The target was the Bacterial Pleckstrin homology domain-containing protein from Apilactobacillus, of which the sequence used may be a single domain.

Target sequence: MKNDIKIIDNELIIKLGGFSRITKNNFTIPINNIDGVTIDKGIVLDSKGIKNPGINFNGLINGTFIKNGQKSFWNVSKNDVPIVIRLHNEKYDQLVLGIDNTEIVDEINNLV

Starting binder, a minibinder of 65 residues: QRITFDEEKFRRNFEGFSRSRDYDTALRFFSRLRDALRAQGPDAAEDLALVEQAMRELERRRARQ

The structures described here, and the rankings of one design against another, were computed throughout; no affinity was measured, and whether any of these designs really binds is unknown.

The first trial combined two mutations, L33Y and R60E. Leu33 lay on the binder's second helix and Arg60 on its third, and neither made a steady contact with the target. What L33Y and R60E together did to binding was, by prediction, to strengthen it, and both were carried into the working design. Tyr33 now packed against the target's Val112 and hydrogen-bonded to its backbone, while the binder's Arg32 gained hydrogen bonds to the backbones of Asn109 and Val112. Glu60 still touched nothing. The likely reason is that tyrosine offered both an aromatic ring and a polar hydroxyl where leucine had neither, although this trial alone could not separate the two mutations.

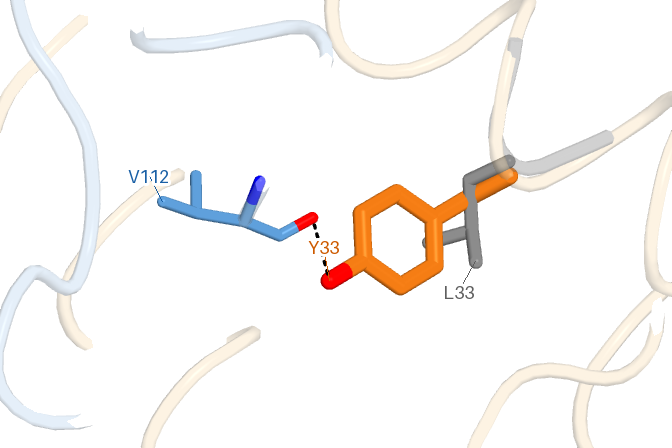
Close-up of L33Y, with the old side chain in gray, the new one in orange and the target's Val112 in blue. Throughout, dashed lines are the polar contacts of just the one model drawn; the text counts only contacts that most of the models share.

The second trial made the mutation T25D. Thr25, on the binder's second helix, sat lightly against the target's Val37, Ile39, Val105, Asp106 and Asn109. The binder bearing T25D was predicted to fall far short of the working design, which stayed as it was. The model no longer placed the binder on the target with any confidence, so no new contacts could be read. A probable cause is that the mutation brought a negative charge close to Asp106, which is itself acidic, and to several nonpolar side chains.

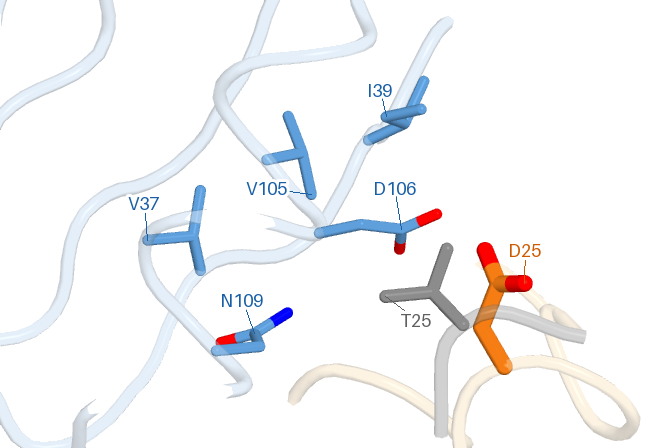
Close-up of T25D, with the target's Val37, Ile39, Val105, Asp106 and Asn109.

The third trial made the mutation Y33L, which restored the original leucine while leaving Glu60 in place. Tyr33 had been packing on the target's Val112 and hydrogen-bonding to its backbone. On a quick pass, Y33L seemed to hurt predicted binding badly, and it was not kept. Leu33 made no steady contact, and Arg32 gave up its hydrogen bonds to the backbones of Asn109 and Val112, gaining one to Asn110 instead. Leucine is nonpolar and cannot replace the lost hydrogen bond, which probably accounts for at least part of the drop. The result also suggested that Tyr33 mattered to the first trial's gain, and that Glu60 was not enough without it.

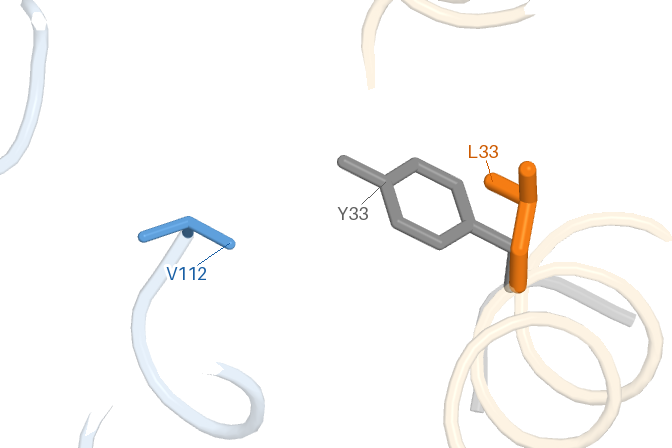
Close-up of Y33L, with the target's Val112.

The fourth trial made the mutation S20I. Ser20, on the binder's first helix, packed on the target's Thr38 and Asp40 and hydrogen-bonded to Thr38. The predicted verdict on binding with S20I was that it worsened greatly, and the serine was retained. No trustworthy placement of the binder was obtained. Isoleucine is bulkier than serine and cannot hydrogen-bond through its side chain, so it was probably a poor match for a small space beside polar residues.

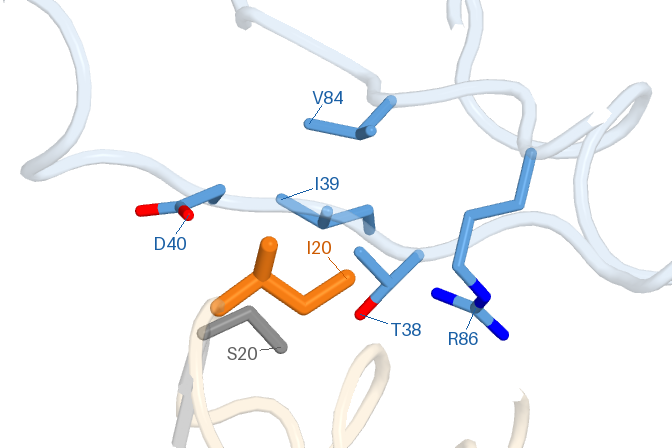
Close-up of S20I, the variant laid onto the earlier design's pose, with the target's Thr38, Ile39, Asp40, Val84 and Arg86.

The fifth trial returned to the same position with S20D, starting from the same serine contacts with the target's Thr38 and Asp40. The affinity flag for S20D was down, and by a large predicted margin, so the working design did not change. Asp20 kept the contacts with Thr38 and formed a salt bridge with the target's Arg86. Elsewhere, however, the binder's Lys9 and Asn13 lost their packing on Asp35, Asn13 also lost its hydrogen bond to the backbone of that residue, and the binder's Arg19 came close to Arg86, a residue of like charge. The new salt bridge was probably too little to repay those losses.

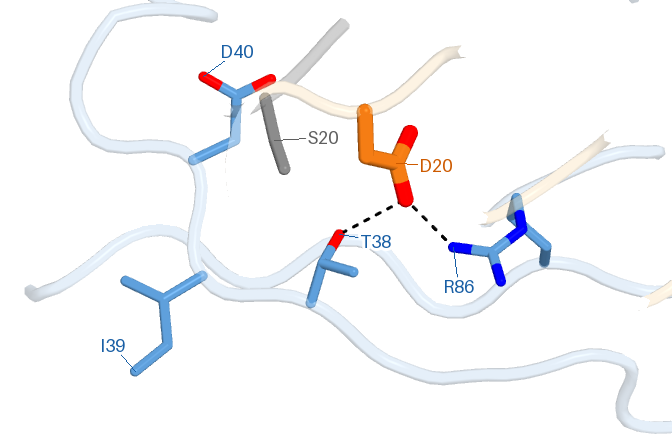
Close-up of S20D, with the target's Thr38, Ile39, Asp40 and Arg86.

The sixth trial made the mutation K9T. Lys9, on the first helix, packed on the target's Asp35 and Val112. K9T left a far weaker binder by prediction, and Lys9 was kept. The model gave no dependable arrangement of the complex from which to read the threonine's contacts. Threonine is shorter than lysine and uncharged, so the likely loss was of a long, positively charged side chain beside the acidic Asp35.

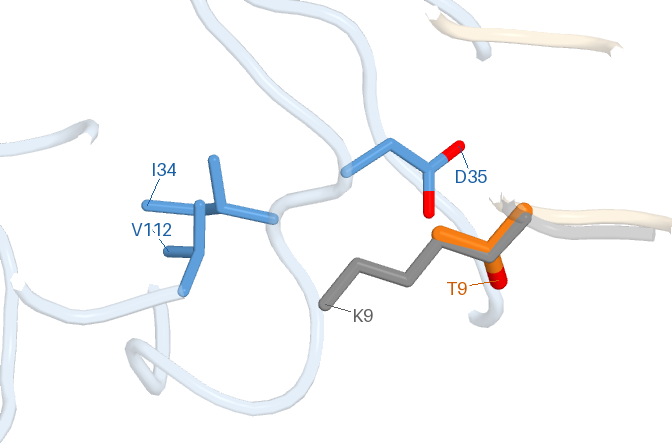
Close-up of K9T, the variant laid onto the earlier design's pose, with the target's Ile34, Asp35 and Val112.

The seventh trial combined R28Y and R32G, both on the second helix. Arg28 packed on the target's Asp106 and formed a salt bridge with it; Arg32 packed on Asn110 and hydrogen-bonded to the backbones of Asn109 and Val112. What R28Y and R32G did together was to weaken predicted binding severely, and neither was adopted. The pose was again too uncertain to interpret. Two positive charges were removed at once, and the glycine had no side chain with which to reach the target, but the trial could not divide the loss between the two positions.

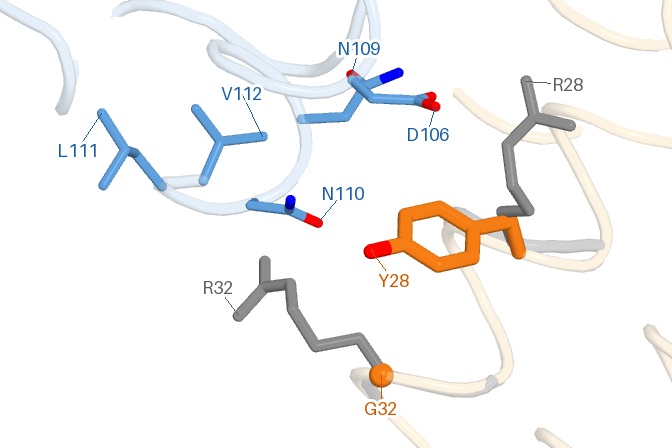
Close-up of R28Y and R32G, the variant laid onto the earlier design's pose, with the target's Asp106, Asn109, Asn110, Leu111 and Val112.

The eighth trial combined N13R and G16A on the first helix. Asn13 packed on the target's Asp35, hydrogen-bonded to the backbones of Asp35 and Gly36, and hydrogen-bonded to Arg86; Gly16 made only slight contact with Thr38 and Arg86. The binder bearing N13R and G16A was predicted to perform far worse than the working design, which was left unaltered. Arg13 formed a salt bridge with Asp35, packed on Asp35 and Val112, and hydrogen-bonded to the backbone of Ile34. Ala16 packed on Asp35 and Arg86, and its own backbone hydrogen-bonded to Arg86. In exchange, Lys9 lost its packing on Asp35, Asp22 its hydrogen bond to Thr38, and Arg32 its hydrogen bond to the backbone of Val112. The pair probably gained local contacts at the expense of the wider fit, and which mutation did more harm was not resolved.

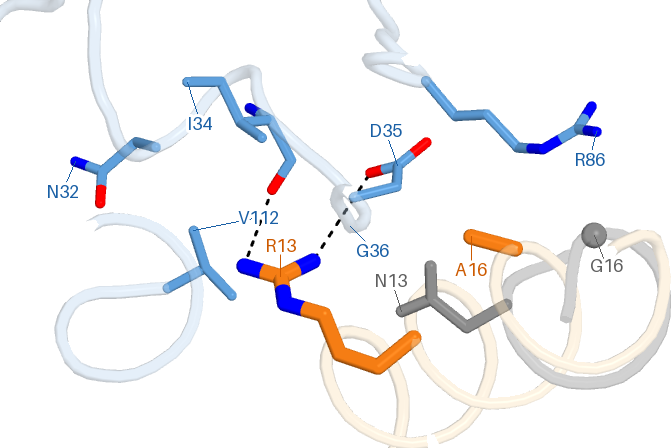
Close-up of N13R and G16A, with the target's Asn32, Ile34, Asp35, Gly36, Arg86 and Val112.

The ninth trial made the mutation R32Q on its own. Arg32 packed on the target's Asn110 and hydrogen-bonded to the backbones of Asn109 and Val112. On a quick pass, R32Q seemed to hurt predicted binding, again by a wide margin, and the arginine stayed. No reliable contacts could be assigned to Gln32. Glutamine is polar but shorter than arginine and uncharged, so it probably could not span the same group of target residues. This trial showed that a change at position 32 alone was enough for a large predicted loss.

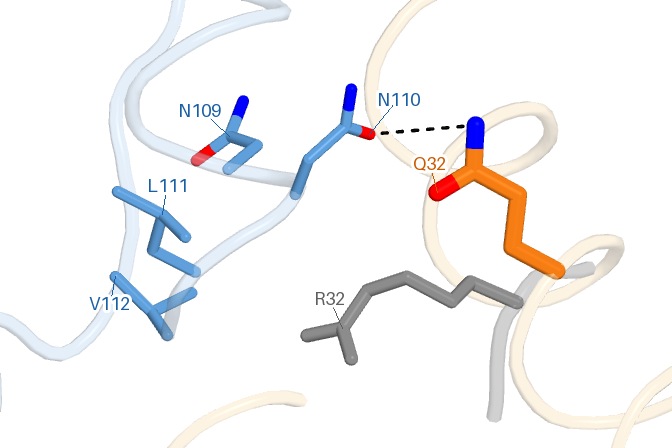
Close-up of R32Q, with the target's Asn109, Asn110, Leu111 and Val112.

The tenth trial made the mutation F29M. Phe29, on the second helix, packed on the target's Asn109 and Val112. The predicted verdict on binding with F29M was that it improved, and Met29 entered the working design. Met29 packed on Asn109 but no longer on Val112. The listed contacts therefore do not explain the gain; at most, they suggest that this position did not need an aromatic ring.

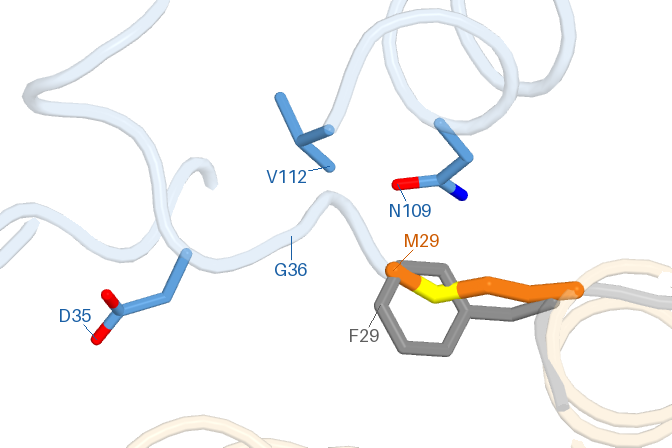
Close-up of F29M, with the target's Asp35, Gly36, Asn109 and Val112.

The eleventh trial made the mutation R12E. Arg12, on the first helix, formed a salt bridge with the target's Asp35. The affinity flag for R12E was sharply down in the prediction, and Arg12 was retained. The binder could not be placed with confidence. The mutation replaced a positive charge with a negative one opposite an acidic residue, so an attraction probably became a repulsion.

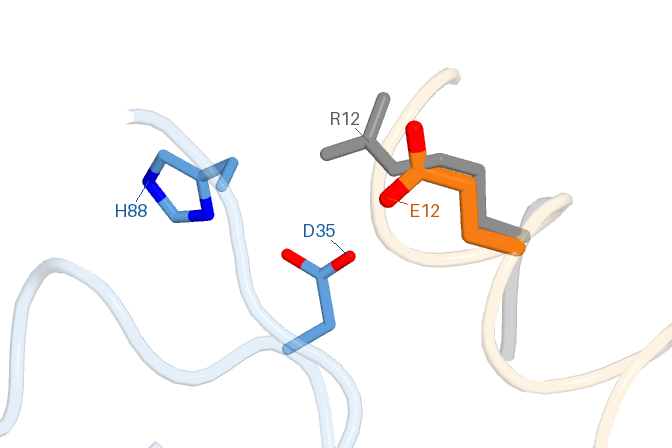
Close-up of R12E, the variant laid onto the earlier design's pose, with the target's Asp35 and His88.

The twelfth trial made the mutation N13K. Asn13 still packed on the target's Asp35, hydrogen-bonded to the backbones of Asp35 and Gly36, and hydrogen-bonded to Arg86. N13K left a much weaker binder by prediction, and the asparagine was kept. No contacts could be assigned to Lys13 with confidence. Lysine might have been expected to suit Asp35, but it also brought a positive charge towards Arg86, which probably counted against it.

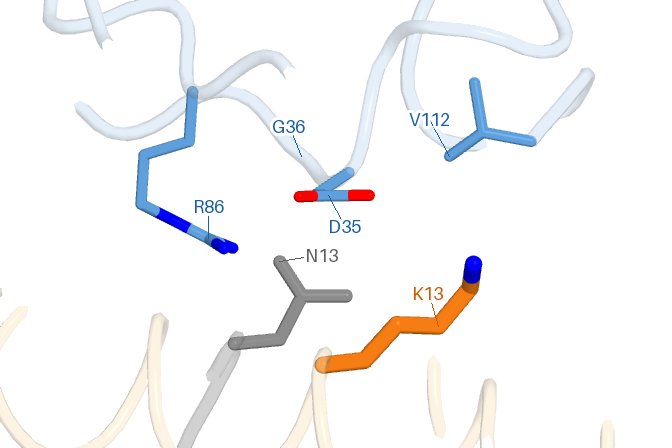
Close-up of N13K, with the target's Asp35, Gly36, Arg86 and Val112.

The thirteenth trial repeated Y33L, now with Met29 in the binder. Tyr33 packed on the target's Val112 and hydrogen-bonded to its backbone, as before. What Y33L did was to weaken predicted binding greatly, and Tyr33 remained. Leu33 had no steady contact, while Ser20 lost a hydrogen bond to Asp40 and Arg32 lost one to the backbone of Asn109. The loss of tyrosine's polar, aromatic side chain again offers the simplest explanation, and the preference for it held with either phenylalanine or methionine at position 29.

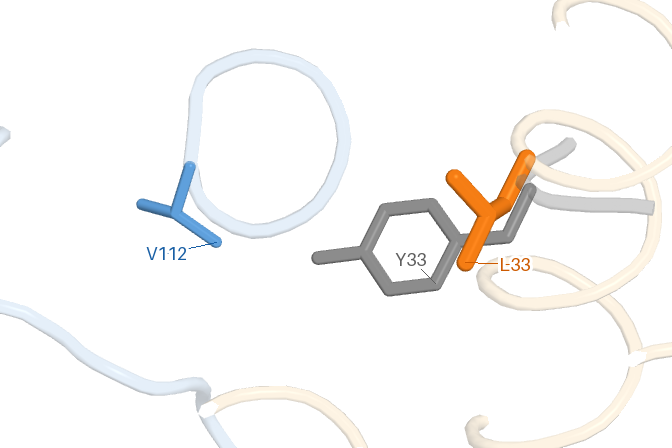
Close-up of Y33L in the binder carrying Met29, with the target's Val112.

The fourteenth trial made the mutation S20A. In the working design of that point, Ser20 packed on the target's Thr38 and Asp40 and hydrogen-bonded to Asp40. The binder bearing S20A was predicted to outperform the working design and took its place. Ala20 packed on Asp40 alone, without the hydrogen bond. The contacts thus show a loss rather than a gain, but alanine is small and uncharged, which may be what the position required, given the poor results with isoleucine and aspartate.

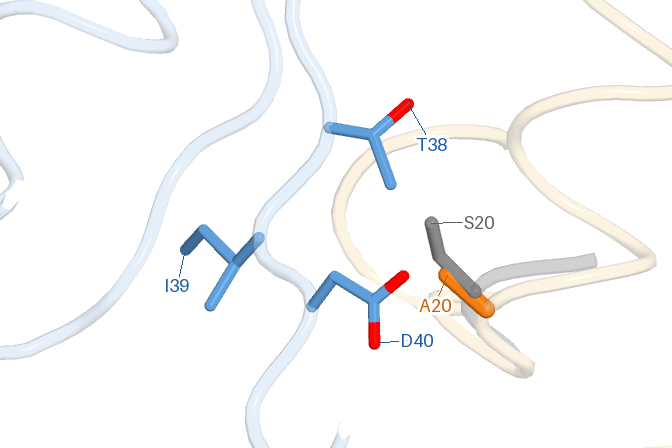
Close-up of S20A, with the target's Thr38, Ile39 and Asp40.

The fifteenth trial made the mutation M29Q. Met29 packed on the target's Asn109. On a quick pass, M29Q seemed to hurt predicted binding heavily, and methionine was kept. Gln29 still packed on Asn109, but Arg32 lost its hydrogen bonds to the backbones of Asn109 and Val112. The two side chains are similar in length, so the polarity of glutamine is the likelier fault.

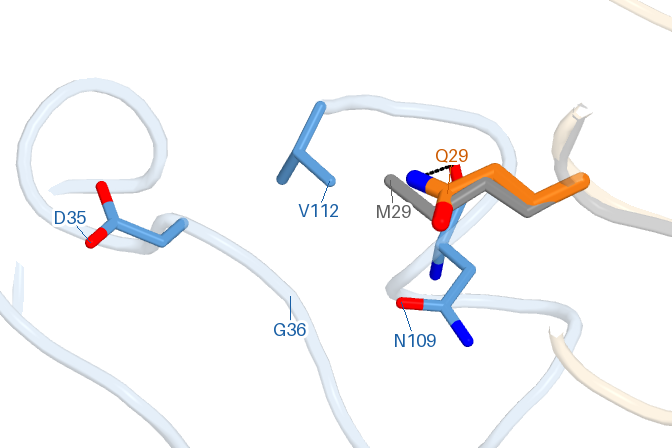
Close-up of M29Q, with the target's Asp35, Gly36, Asn109 and Val112.

The sixteenth trial combined D22N and Y33L. Asp22, in the loop after the first helix, packed on the target's Thr38 and Ile39 and hydrogen-bonded to the backbone of Ile39; Tyr33 made its usual contacts with Val112. The predicted verdict on binding with D22N and Y33L was that it worsened greatly, and neither was kept. The binder settled in a different pose, in which Asn22 only grazed Lys67 and Gln94 and Leu33 had no steady contact. Since Y33L had already been costly by itself, the share due to D22N is unknown.

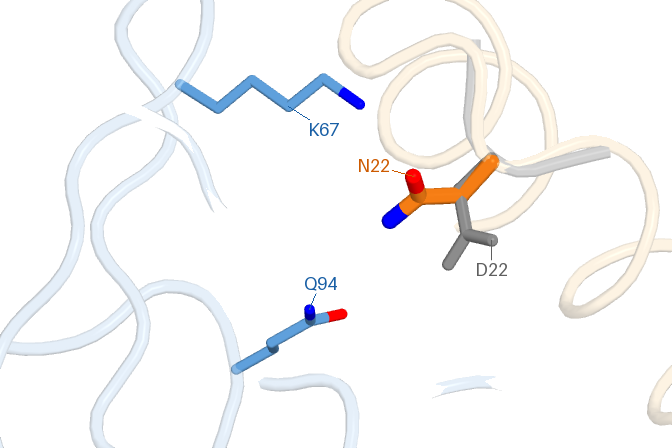
Close-up of D22N, the old binder laid onto the new pose, with the target's Lys67 and Gln94.

The best design overall was therefore the one reached with S20A, which carried L33Y, R60E, F29M and S20A and was predicted to be far better than the starting binder.

Best design: QRITFDEEKFRRNFEGFSRARDYDTALRMFSRYRDALRAQGPDAAEDLALVEQAMRELEERRARQ

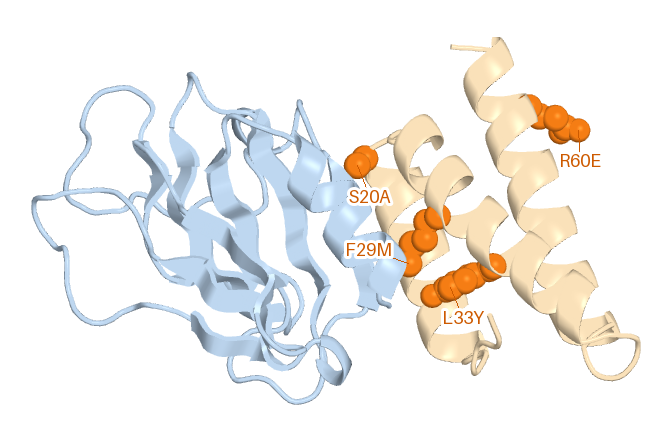
The whole complex of the best design, with the target in pale blue, the binder in pale orange and the side chains that differ from the starting binder shown as orange spheres.

Taken together, the predictions favor a binder that meets this target with two helices of distinct character. On the first, positive side chains at positions 9 and 12 suit the acidic Asp35, and neither threonine at 9 nor glutamate at 12 was tolerated. Position 13 favors the neutral, polar asparagine, which reaches both Asp35 and Arg86; lysine failed there alone, and arginine failed alongside G16A. Position 20 favors a small, uncharged residue, with alanine ahead of serine, and bulk or negative charge should be avoided. On the second helix, position 25 should not carry a negative charge near Asp106. Position 29 favors a nonpolar side chain, methionine over phenylalanine, and not glutamine. Arginine at 32 and tyrosine at 33 appear central, since each was costly to replace by itself, and both hold the stretch from Asn109 to Val112. Arg28, with its salt bridge to Asp106, and Asp22, beside Thr38 and Ile39, are probably worth keeping, but each was changed only together with another residue. Phe17, which packs on Val37 and Thr38, was never varied, and any benefit from R60E remains unproven.